# Side-chain swaps in a minibinder against a DUF4279 protein

The target is a DUF4279 domain-containing protein from an Alphaproteobacteria bacterium.

Target sequence: MTRSTEAPPRTTAFATLRFSGDRLDPDRVTAILGVQPTKAYRKGECYLAGPRAGYVTGRTGVWVLATDSVVDNAELDPHLEHLVNLILAGPERLKQLHELMSRNGVKADVSCFWRGRPGTRPPSIPAKVISRLNQLPAEIETDFEVDEA

Starting binder: MSYKEKRKELRKVAKSATSLEELKEAVRERKDIIEPDDIDYIVFWAKQTPEGRKFAEGLKEKLLEALQE

A model of the two together, with the target as the first chain:
Amino acid sequence: MTRSTEAPPRTTAFATLRFSGDRLDPDRVTAILGVQPTKAYRKGECYLAGPRAGYVTGRTGVWVLATDSVVDNAELDPHLEHLVNLILAGPERLKQLHELMSRNGVKADVSCFWRGRPGTRPPSIPAKVISRLNQLPAEIETDFEVDEA
Amino acid sequence: MSYKEKRKELRKVAKSATSLEELKEAVRERKDIIEPDDIDYIVFWAKQTPEGRKFAEGLKEKLLEALQE
């Protein structure tokens, strides 16, 4: 029987869709996308962080959906397809997102997250996924790392 | 500092911390660039190390507290 108290984490992947801006109304994003965010606040919004922490204040408006709460998959591609399908569910949704982004000075980002066991290779983001996210547009960021042995 | 550069910095800090107090201090030092939503990112990366797992309990709340002061 092999004993280990500090097994290395398994490969983990997820992505986030983030809308941000000083004039962002996060409830509008929720209404357009039809999903609750992982985290959302307006610029200057305060919420109680804990019994002794006091209030935490947003320095800008934020709406974030992290796919690890809704997609159960260790591979990155299903997480990205979830976000693409959400954003491009129909032409009216994209039009409403464009109007929000233009009118309120809102920007969109997609962050791709992957961490692999030693000997694995970071994923590549398919050109088709990149093209689809550019329709928003969403700046695409990657945070890929292979663990050391 | 761009959002991308901020996230690279925060990942580095989260992975290098060897104690809760070290990580809290790192957050305090960077209050001017950390949004509350960045705390989830920091917590995620801190939990990826053996040291971070040792102080992972309630880490999100503790770092949100440090962000206040």
């Amino acid at each position: 029987m092999t004993r280990s108290t500090e097994a290395p984490p398994r490969t983990t992947a997820f992505a986030t869709l983030r809308f941000s801006g000083d004039r962002l109304d996060p409830d509008r994003v929720t209404a357009i996308l039809g999903v609750q965010p992982t985290k959302a606040y307006r610029k200057g919004e305060c919420y109680l962080a804990g019994p002794r922490a006091g209030y935490v204040t947003g320095r800008t408006g934020v709406w974030v959906l992290a796919t690890d709460s809704v997609v159960d998959n260790a591979e990155l591609d299903p997480h990205l397809e979830h976000l693409v399908n959400l954003i491009l569910a129909g032409p009216e949704r994209l039009k409403q997102l464009h109007e929000l982004m233009s009118r309120n000075g809102v920007k969109a980002d997609v962050s791709c997250f992957w961490r692999g066991r030693p000997g694995t290779r970071p994923p590549s983001i398919p050109a088709k996924v990149i093209s689809r996210l550019n329709q928003l547009p969403a700046e695409i960021e990657t945070d890929f790392e292979v663990d050391e042995a | 500092m761009s959002y991308k550069e901020k996230r690279k910095e925060l990942r580095k800090v989260a992975k290098s911390a060897t104690s809760l107090e070290e990580l809290k201090e790192a957050v305090r030092e960077r209050k001017d660039i950390i949004e509350p939503d960045d705390i989830d990112y920091i917590v995620f990366w801190a939990k990826q190390t053996p040291e971070g797992r040792k102080f992972a309990e309630g880490l999100k709340e503790k770092l949100l507290e440090a962000l206040q002061e």

All structures and effects described here come from computation, not experiment.

## p.Pro50Tyr

Is p.Pro50Tyr favourable or unfavourable for binding?

Prediction: Neither; it looks neutral. Binder Pro50, in helix 4, has no stable contact with the target, and tyrosine only grazes target Glu6. The starting binder remains the template, the best design so far.

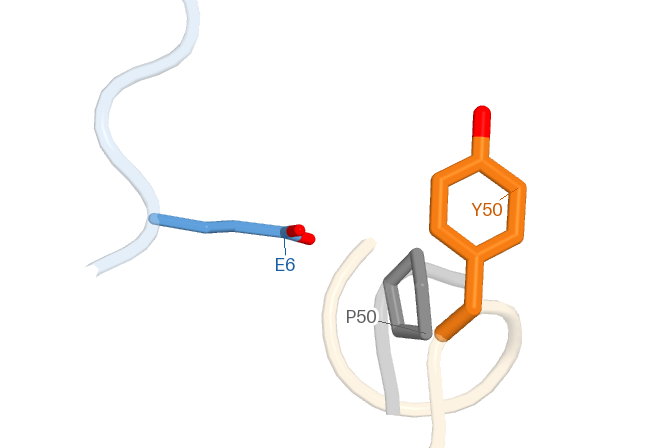
p.Pro50Tyr near target Glu6, with the old side chain gray, the new one orange and target residues blue. Throughout, dashed lines are the polar contacts of just the one model drawn; the text counts only contacts that most of the models share.

## p.Arg11Pro and p.Leu64Arg

What do p.Arg11Pro and p.Leu64Arg together do to binding?

Prediction: They impair it, and the variant cannot be placed reliably. In the template, binder Arg11 forms a salt bridge with target Asp143, and binder Leu64 rests on target Ala49. Proline may disrupt helix 1, while arginine brings charge to a nonpolar contact. Either could be responsible.

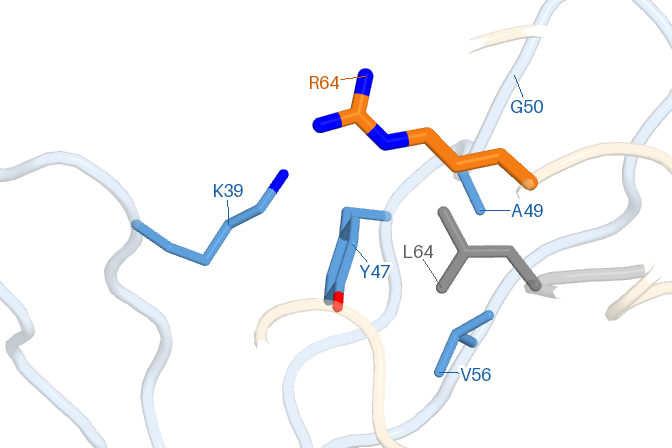
p.Leu64Arg with target Tyr47, Ala49 and Val56.

## p.Pro36Asp and p.Glu65Ile

How do p.Pro36Asp and p.Glu65Ile affect the thermodynamic favourability of binding?

Prediction: It is essentially unaffected. In helix 3, Pro36 lies against target Tyr41, Val56 and Gly58; aspartate instead pairs with target Lys39 and hydrogen-bonds to target Tyr41 and Tyr47. Ile65 adds target Arg52 to Glu65's contact with target Ala53. Binder Arg11 loses its salt bridge, so gains and losses may cancel. The template stands.

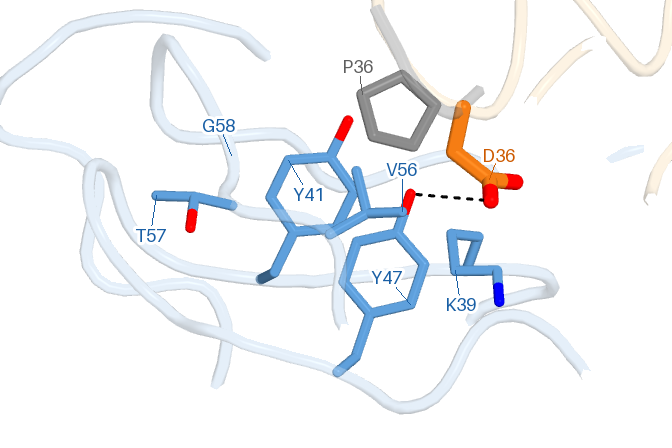
p.Pro36Asp with target Lys39, Tyr41, Tyr47 and Val56.

## p.Lys47Gly and p.Leu64Phe

Is there any binding benefit from p.Lys47Gly with p.Leu64Phe?

Prediction: Yes, there is a benefit. Neither lysine nor glycine at binder position 47 holds a lasting target contact. In helix 5, Phe64 keeps leucine's contact with target Ala49 and also reaches target Val56. The ring plausibly covers this nonpolar patch better, though the swaps are not tested separately. Both enter the template.

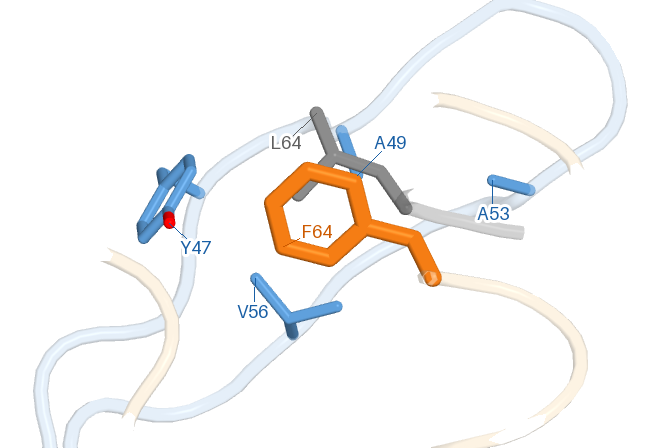
p.Leu64Phe with target Ala49 and Val56.

## p.Glu35Pro

How does p.Glu35Pro look for binding?

Prediction: Very poor, with no dependable binding arrangement. From a binder loop, Glu35 hydrogen-bonds to target Tyr41 and the backbone of target Arg59 and Thr60. Proline's side chain cannot make these bonds, which probably explains the loss.

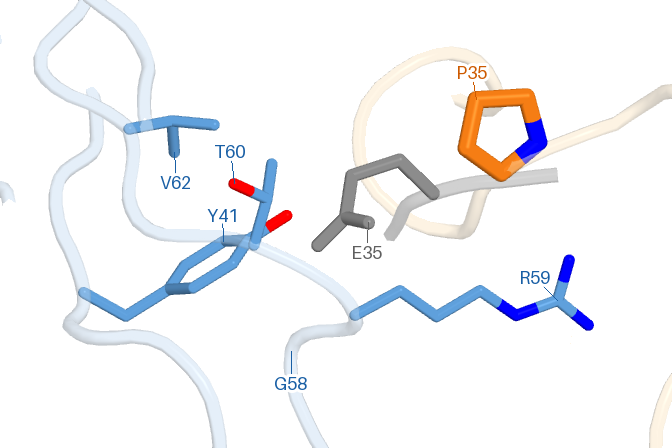
p.Glu35Pro with target Tyr41, Arg59 and Thr60.

## p.Glu61Asp

Is p.Glu61Asp favourable or unfavourable for binding?

Prediction: Favourable. In helix 5, both acids lie against the target's Gly50–Arg52 loop and hydrogen-bond to the backbone of its Arg52 and Ala53. The shorter one may draw the helix closer, since binder Phe64 now touches target Ala53 and binder Glu65 pairs with target Arg52. Asp61 is carried forward.

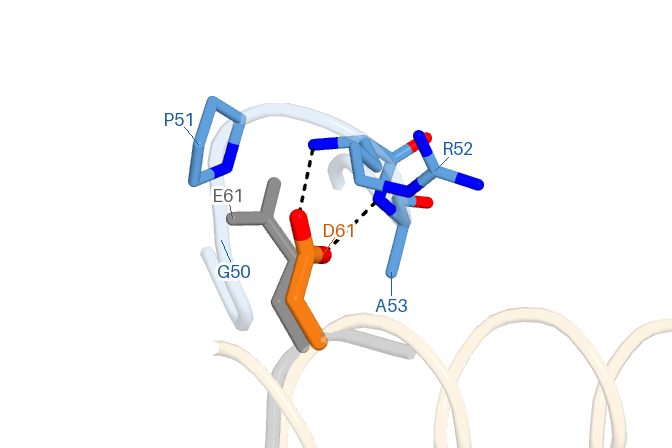
p.Glu61Asp with target Gly50, Pro51, Arg52 and Ala53.

## p.Arg53Tyr

What does p.Arg53Tyr do to binding?

Prediction: It impairs binding severely, leaving the complex uncertain. Binder Arg53, in helix 4, leans on target Pro8. Tyrosine is uncharged and stiffer, but that modest contact does not explain so large an effect.

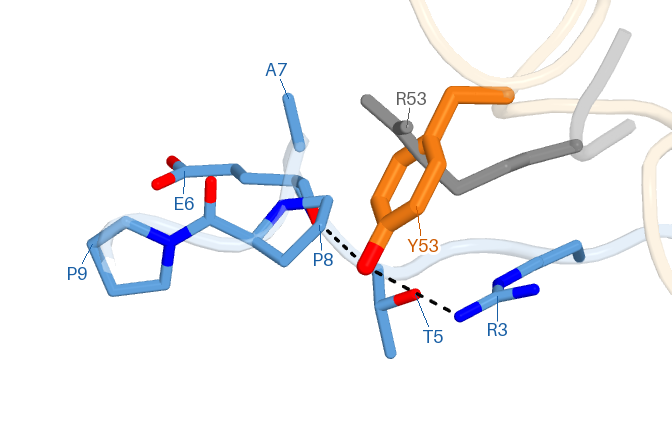
p.Arg53Tyr with target Glu6 and Pro8.

## p.Lys31Phe

How does p.Lys31Phe affect the favourability of binding?

Prediction: It falls sharply, and no convincing complex emerges. Lys31, in a binder loop, only brushes target Arg59, so the contacts leave the cause unclear.

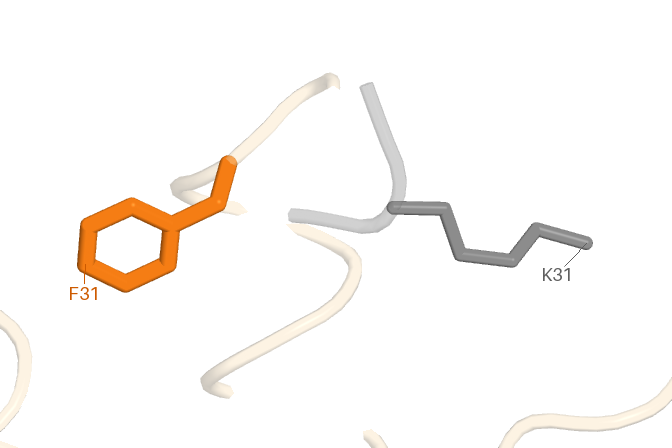
p.Lys31Phe laid onto the template's pose, with no target residue close enough to draw.

## p.Asp61Gln

Is there any binding benefit from p.Asp61Gln?

Prediction: None; it is a major liability, and the binder's position becomes unclear. Asp61 hydrogen-bonds to the backbone of target Arg52 and Ala53. Glutamate, which matches glutamine in length, does so too, pointing to the missing negative charge as the likely problem.

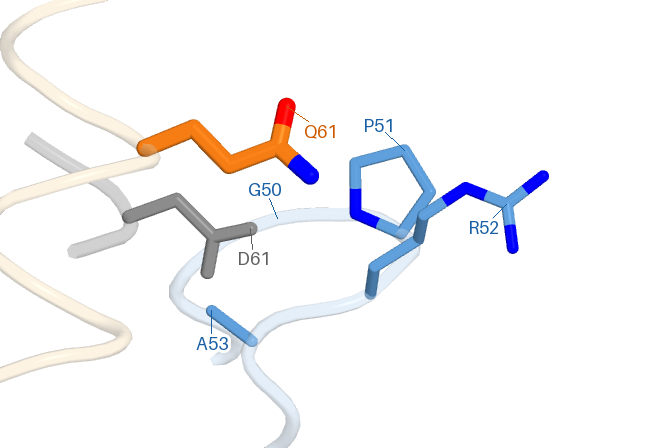
p.Asp61Gln with the target's Gly50–Ala53 loop.

## p.Gly47Met

How does p.Gly47Met look for binding?

Prediction: Poor; binding deteriorates. Where glycine has no steady partner, methionine skims target Arg10. Meanwhile, binder Asp61 loses its contact with target Gly50 and its bond to the target Arg52 backbone. Bulk on this part of helix 3 may shift the binder. Gly47 stays.

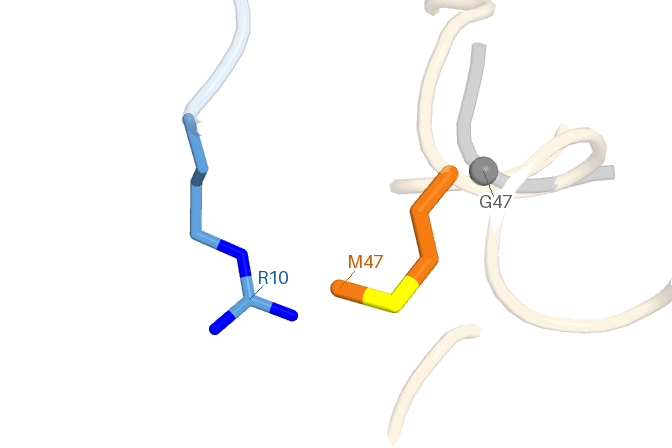
p.Gly47Met near target Arg10.

## p.Glu35Gln

Is p.Glu35Gln favourable or unfavourable for binding?

Prediction: Strongly unfavourable, with no trustworthy placement on the target. Glutamine keeps Glu35's shape but replaces one hydrogen-bond acceptor with a donor and removes the charge. A carboxylate probably better suits target Tyr41 and the backbone of target Arg59 and Thr60.

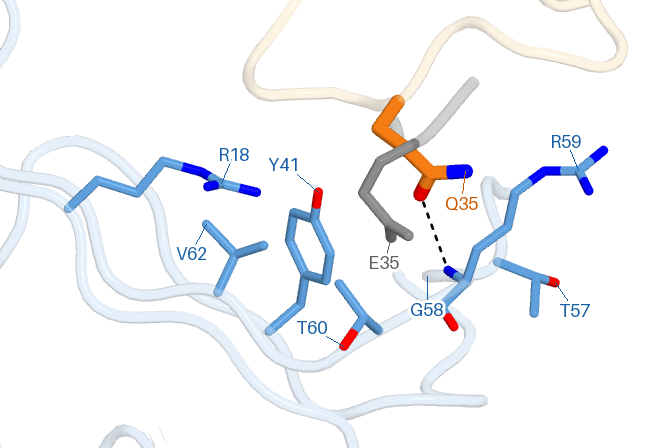
p.Glu35Gln with target Tyr41, Arg59 and Thr60.

## p.Arg7Lys

What does p.Arg7Lys do to binding?

Prediction: It greatly impairs binding, and the docking becomes unreliable. Binder Arg7, in helix 1, sits near the similarly charged target Arg18. Lysine is positive too, so the contacts offer no explanation.

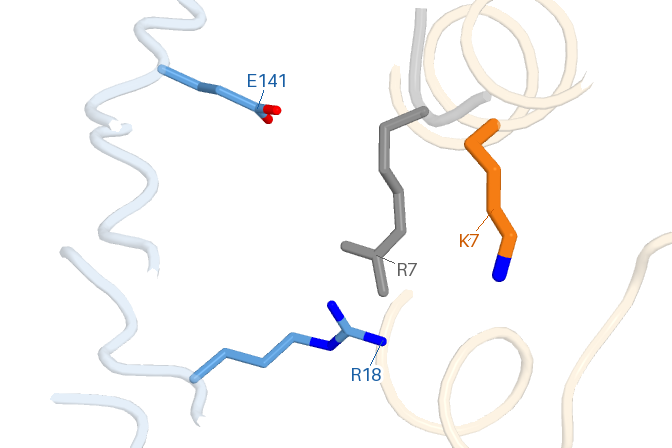
p.Arg7Lys with target Arg18 and Glu141.

## p.Glu35Asn

How does p.Glu35Asn affect the favourability of binding?

Prediction: It goes down. Asparagine retains the hydrogen bonds to target Tyr41 and Arg59 but loses target Gly58 and Thr60. It fares better than glutamine, for unclear reasons. All three replacements at binder position 35 lack charge and fall short, suggesting that the acid matters. Glu35 stays.

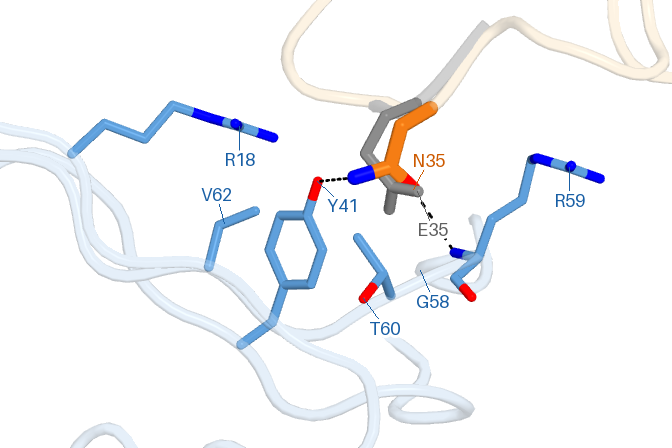
p.Glu35Asn with target Tyr41, Arg59 and Thr60.

## p.Pro36Lys

Is there any binding benefit from p.Pro36Lys?

Prediction: None; it is a serious liability, yielding no well-defined complex. Binder Pro36 nestles among target Tyr41, Tyr47, Val56 and Gly58. Aspartate, tolerated here in a double swap, pairs with target Lys39, so lysine may be repelled by that same residue.

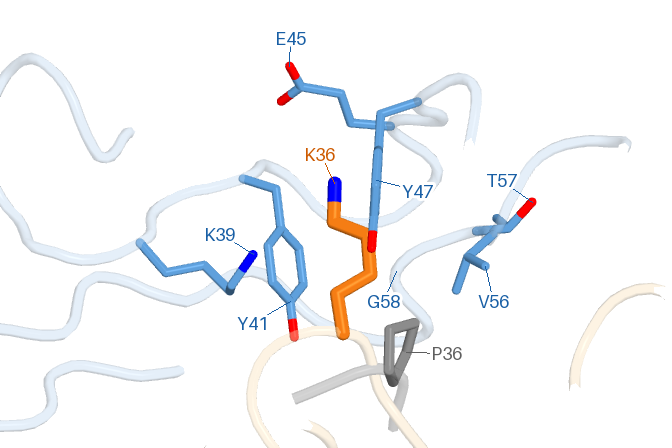
p.Pro36Lys with target Lys39, Tyr41, Tyr47 and Val56.

## p.Phe44Leu

How does p.Phe44Leu look for binding?

Prediction: Promising; binding improves. From helix 3, both side chains press against target Phe14 and Phe113. The smaller leucine may fit these rings more comfortably, although the unchanged partners leave that uncertain. Elsewhere, binder Arg7 gains a hydrogen bond to target Ser111. Leu44 joins the template.

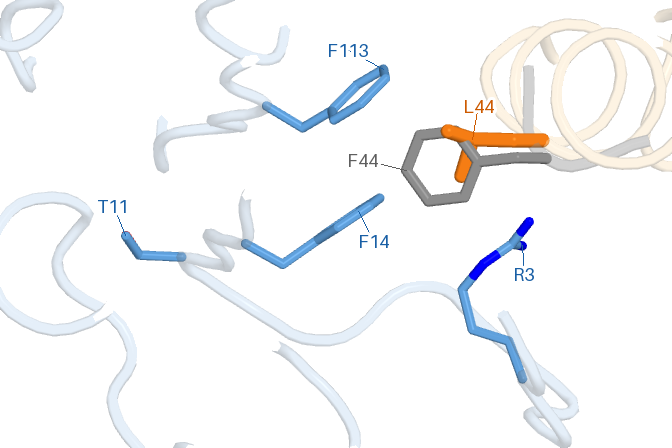
p.Phe44Leu with target Phe14 and Phe113.

## p.Gln48Met

Is p.Gln48Met favourable or unfavourable for binding?

Prediction: Favourable. Binder Gln48, in helix 3, rests on target Arg115, whereas methionine lies along target Asp143, Phe144 and Glu145. Its flexible, nonpolar chain probably covers this strand better. Binder Lys15 also gains a salt bridge with target Asp143. Met48 is kept.

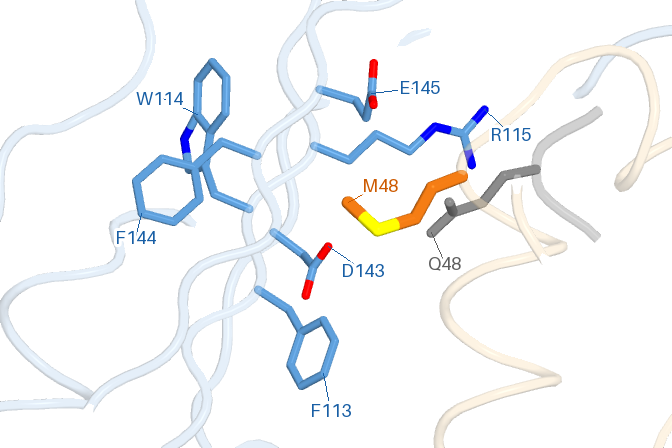
p.Gln48Met with target Arg115, Asp143, Phe144 and Glu145.

## p.Thr18Lys and p.Tyr41Trp

What do p.Thr18Lys and p.Tyr41Trp together do to binding?

Prediction: They enhance it. Binder loop position 18 has no persistent target contact before or after. In helix 3, binder Tyr41 touches target Thr16 and Phe113, hydrogen-bonding to the former. Tryptophan gives up that bond but extends the packing to target Phe14 and Ser111. Its broader ring is a plausible cause, though it is not tested alone. Both swaps are carried forward.

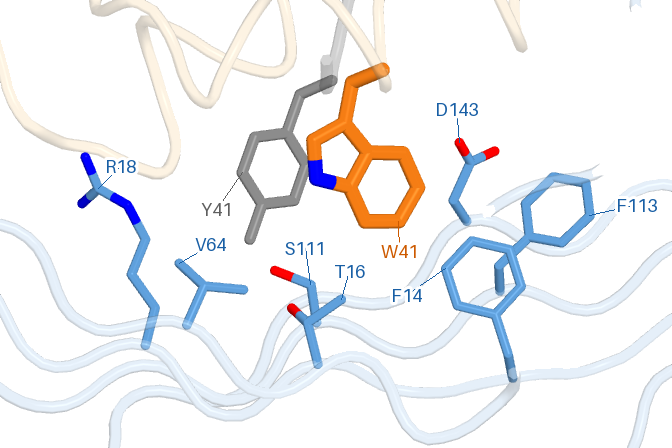
p.Tyr41Trp with target Phe14, Thr16, Ser111 and Phe113.

## p.Ala56His

How does p.Ala56His affect the favourability of binding?

Prediction: It stays about the same. Ala56, in a binder loop, just reaches target Thr5, and histidine finds no regular partner. The template is unchanged.

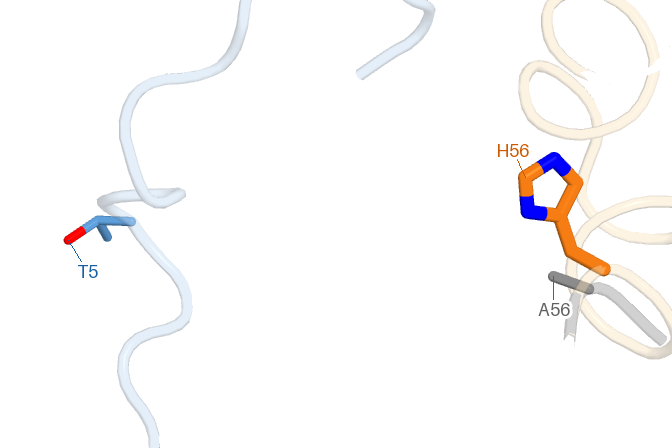
p.Ala56His near target Thr5.

## p.Ala56Ser

Is there any binding benefit from p.Ala56Ser?

Prediction: No benefit, no harm. Serine also drops the faint contact with target Thr5, while binder Arg7 regains a hydrogen bond to target Ser111. Position 56 appears peripheral, and alanine stays.

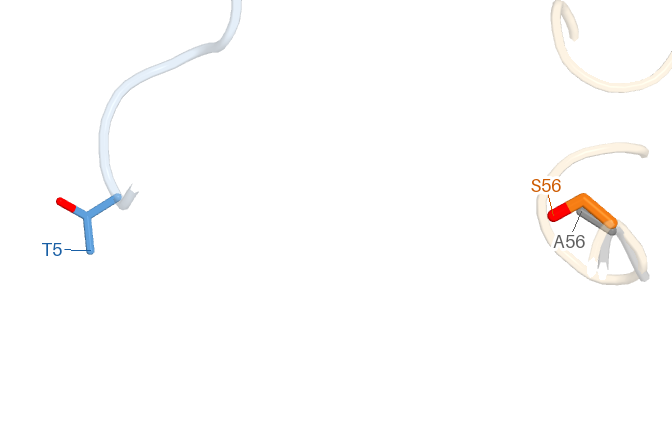
p.Ala56Ser near target Thr5.

## The resulting binder

The best design carries p.Thr18Lys, p.Tyr41Trp, p.Phe44Leu, p.Lys47Gly, p.Gln48Met, p.Glu61Asp and p.Leu64Phe. It is predicted to bind far better than the starting binder, with a confidently modelled interface.

Final binder: MSYKEKRKELRKVAKSAKSLEELKEAVRERKDIIEPDDIDWIVLWAGMTPEGRKFAEGLKDKLFEALQE

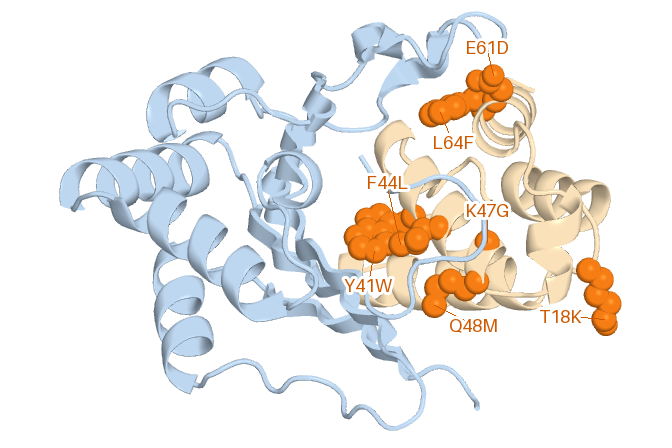
The final complex, with the target pale blue, the binder pale orange and side chains that differ from the start as orange spheres.

## What does this target want from a binder?

The predictions favour nonpolar side chains on binder helix 3 facing the target's strands: a broad aromatic at 41 and leucine at 44 against target Phe14 and Phe113, and methionine at 48, which ends up against target Phe113, Arg115 and Glu145. On helix 5, they favour phenylalanine at 64 over target Ala49 and Val56. The evidence for 41 and 64 comes from paired swaps.

They also favour two acids beside target loops: binder Glu35 at target Tyr41, Arg59 and Thr60, and binder Asp61 at target Arg52. Between these sites, binder Pro36 packs on target Tyr41 and Val56, and binder Asp37, never swapped, pairs with target Arg18.

The models argue against neutralising either binder Glu35 or Asp61, placing lysine at 36 or methionine at 47, and combining Pro11 with Arg64. They favour keeping binder Arg7, Lys31 and Arg53, although the contacts do not show why. Binder positions 50 and 56 tolerate the swaps tried but offer no predicted gain.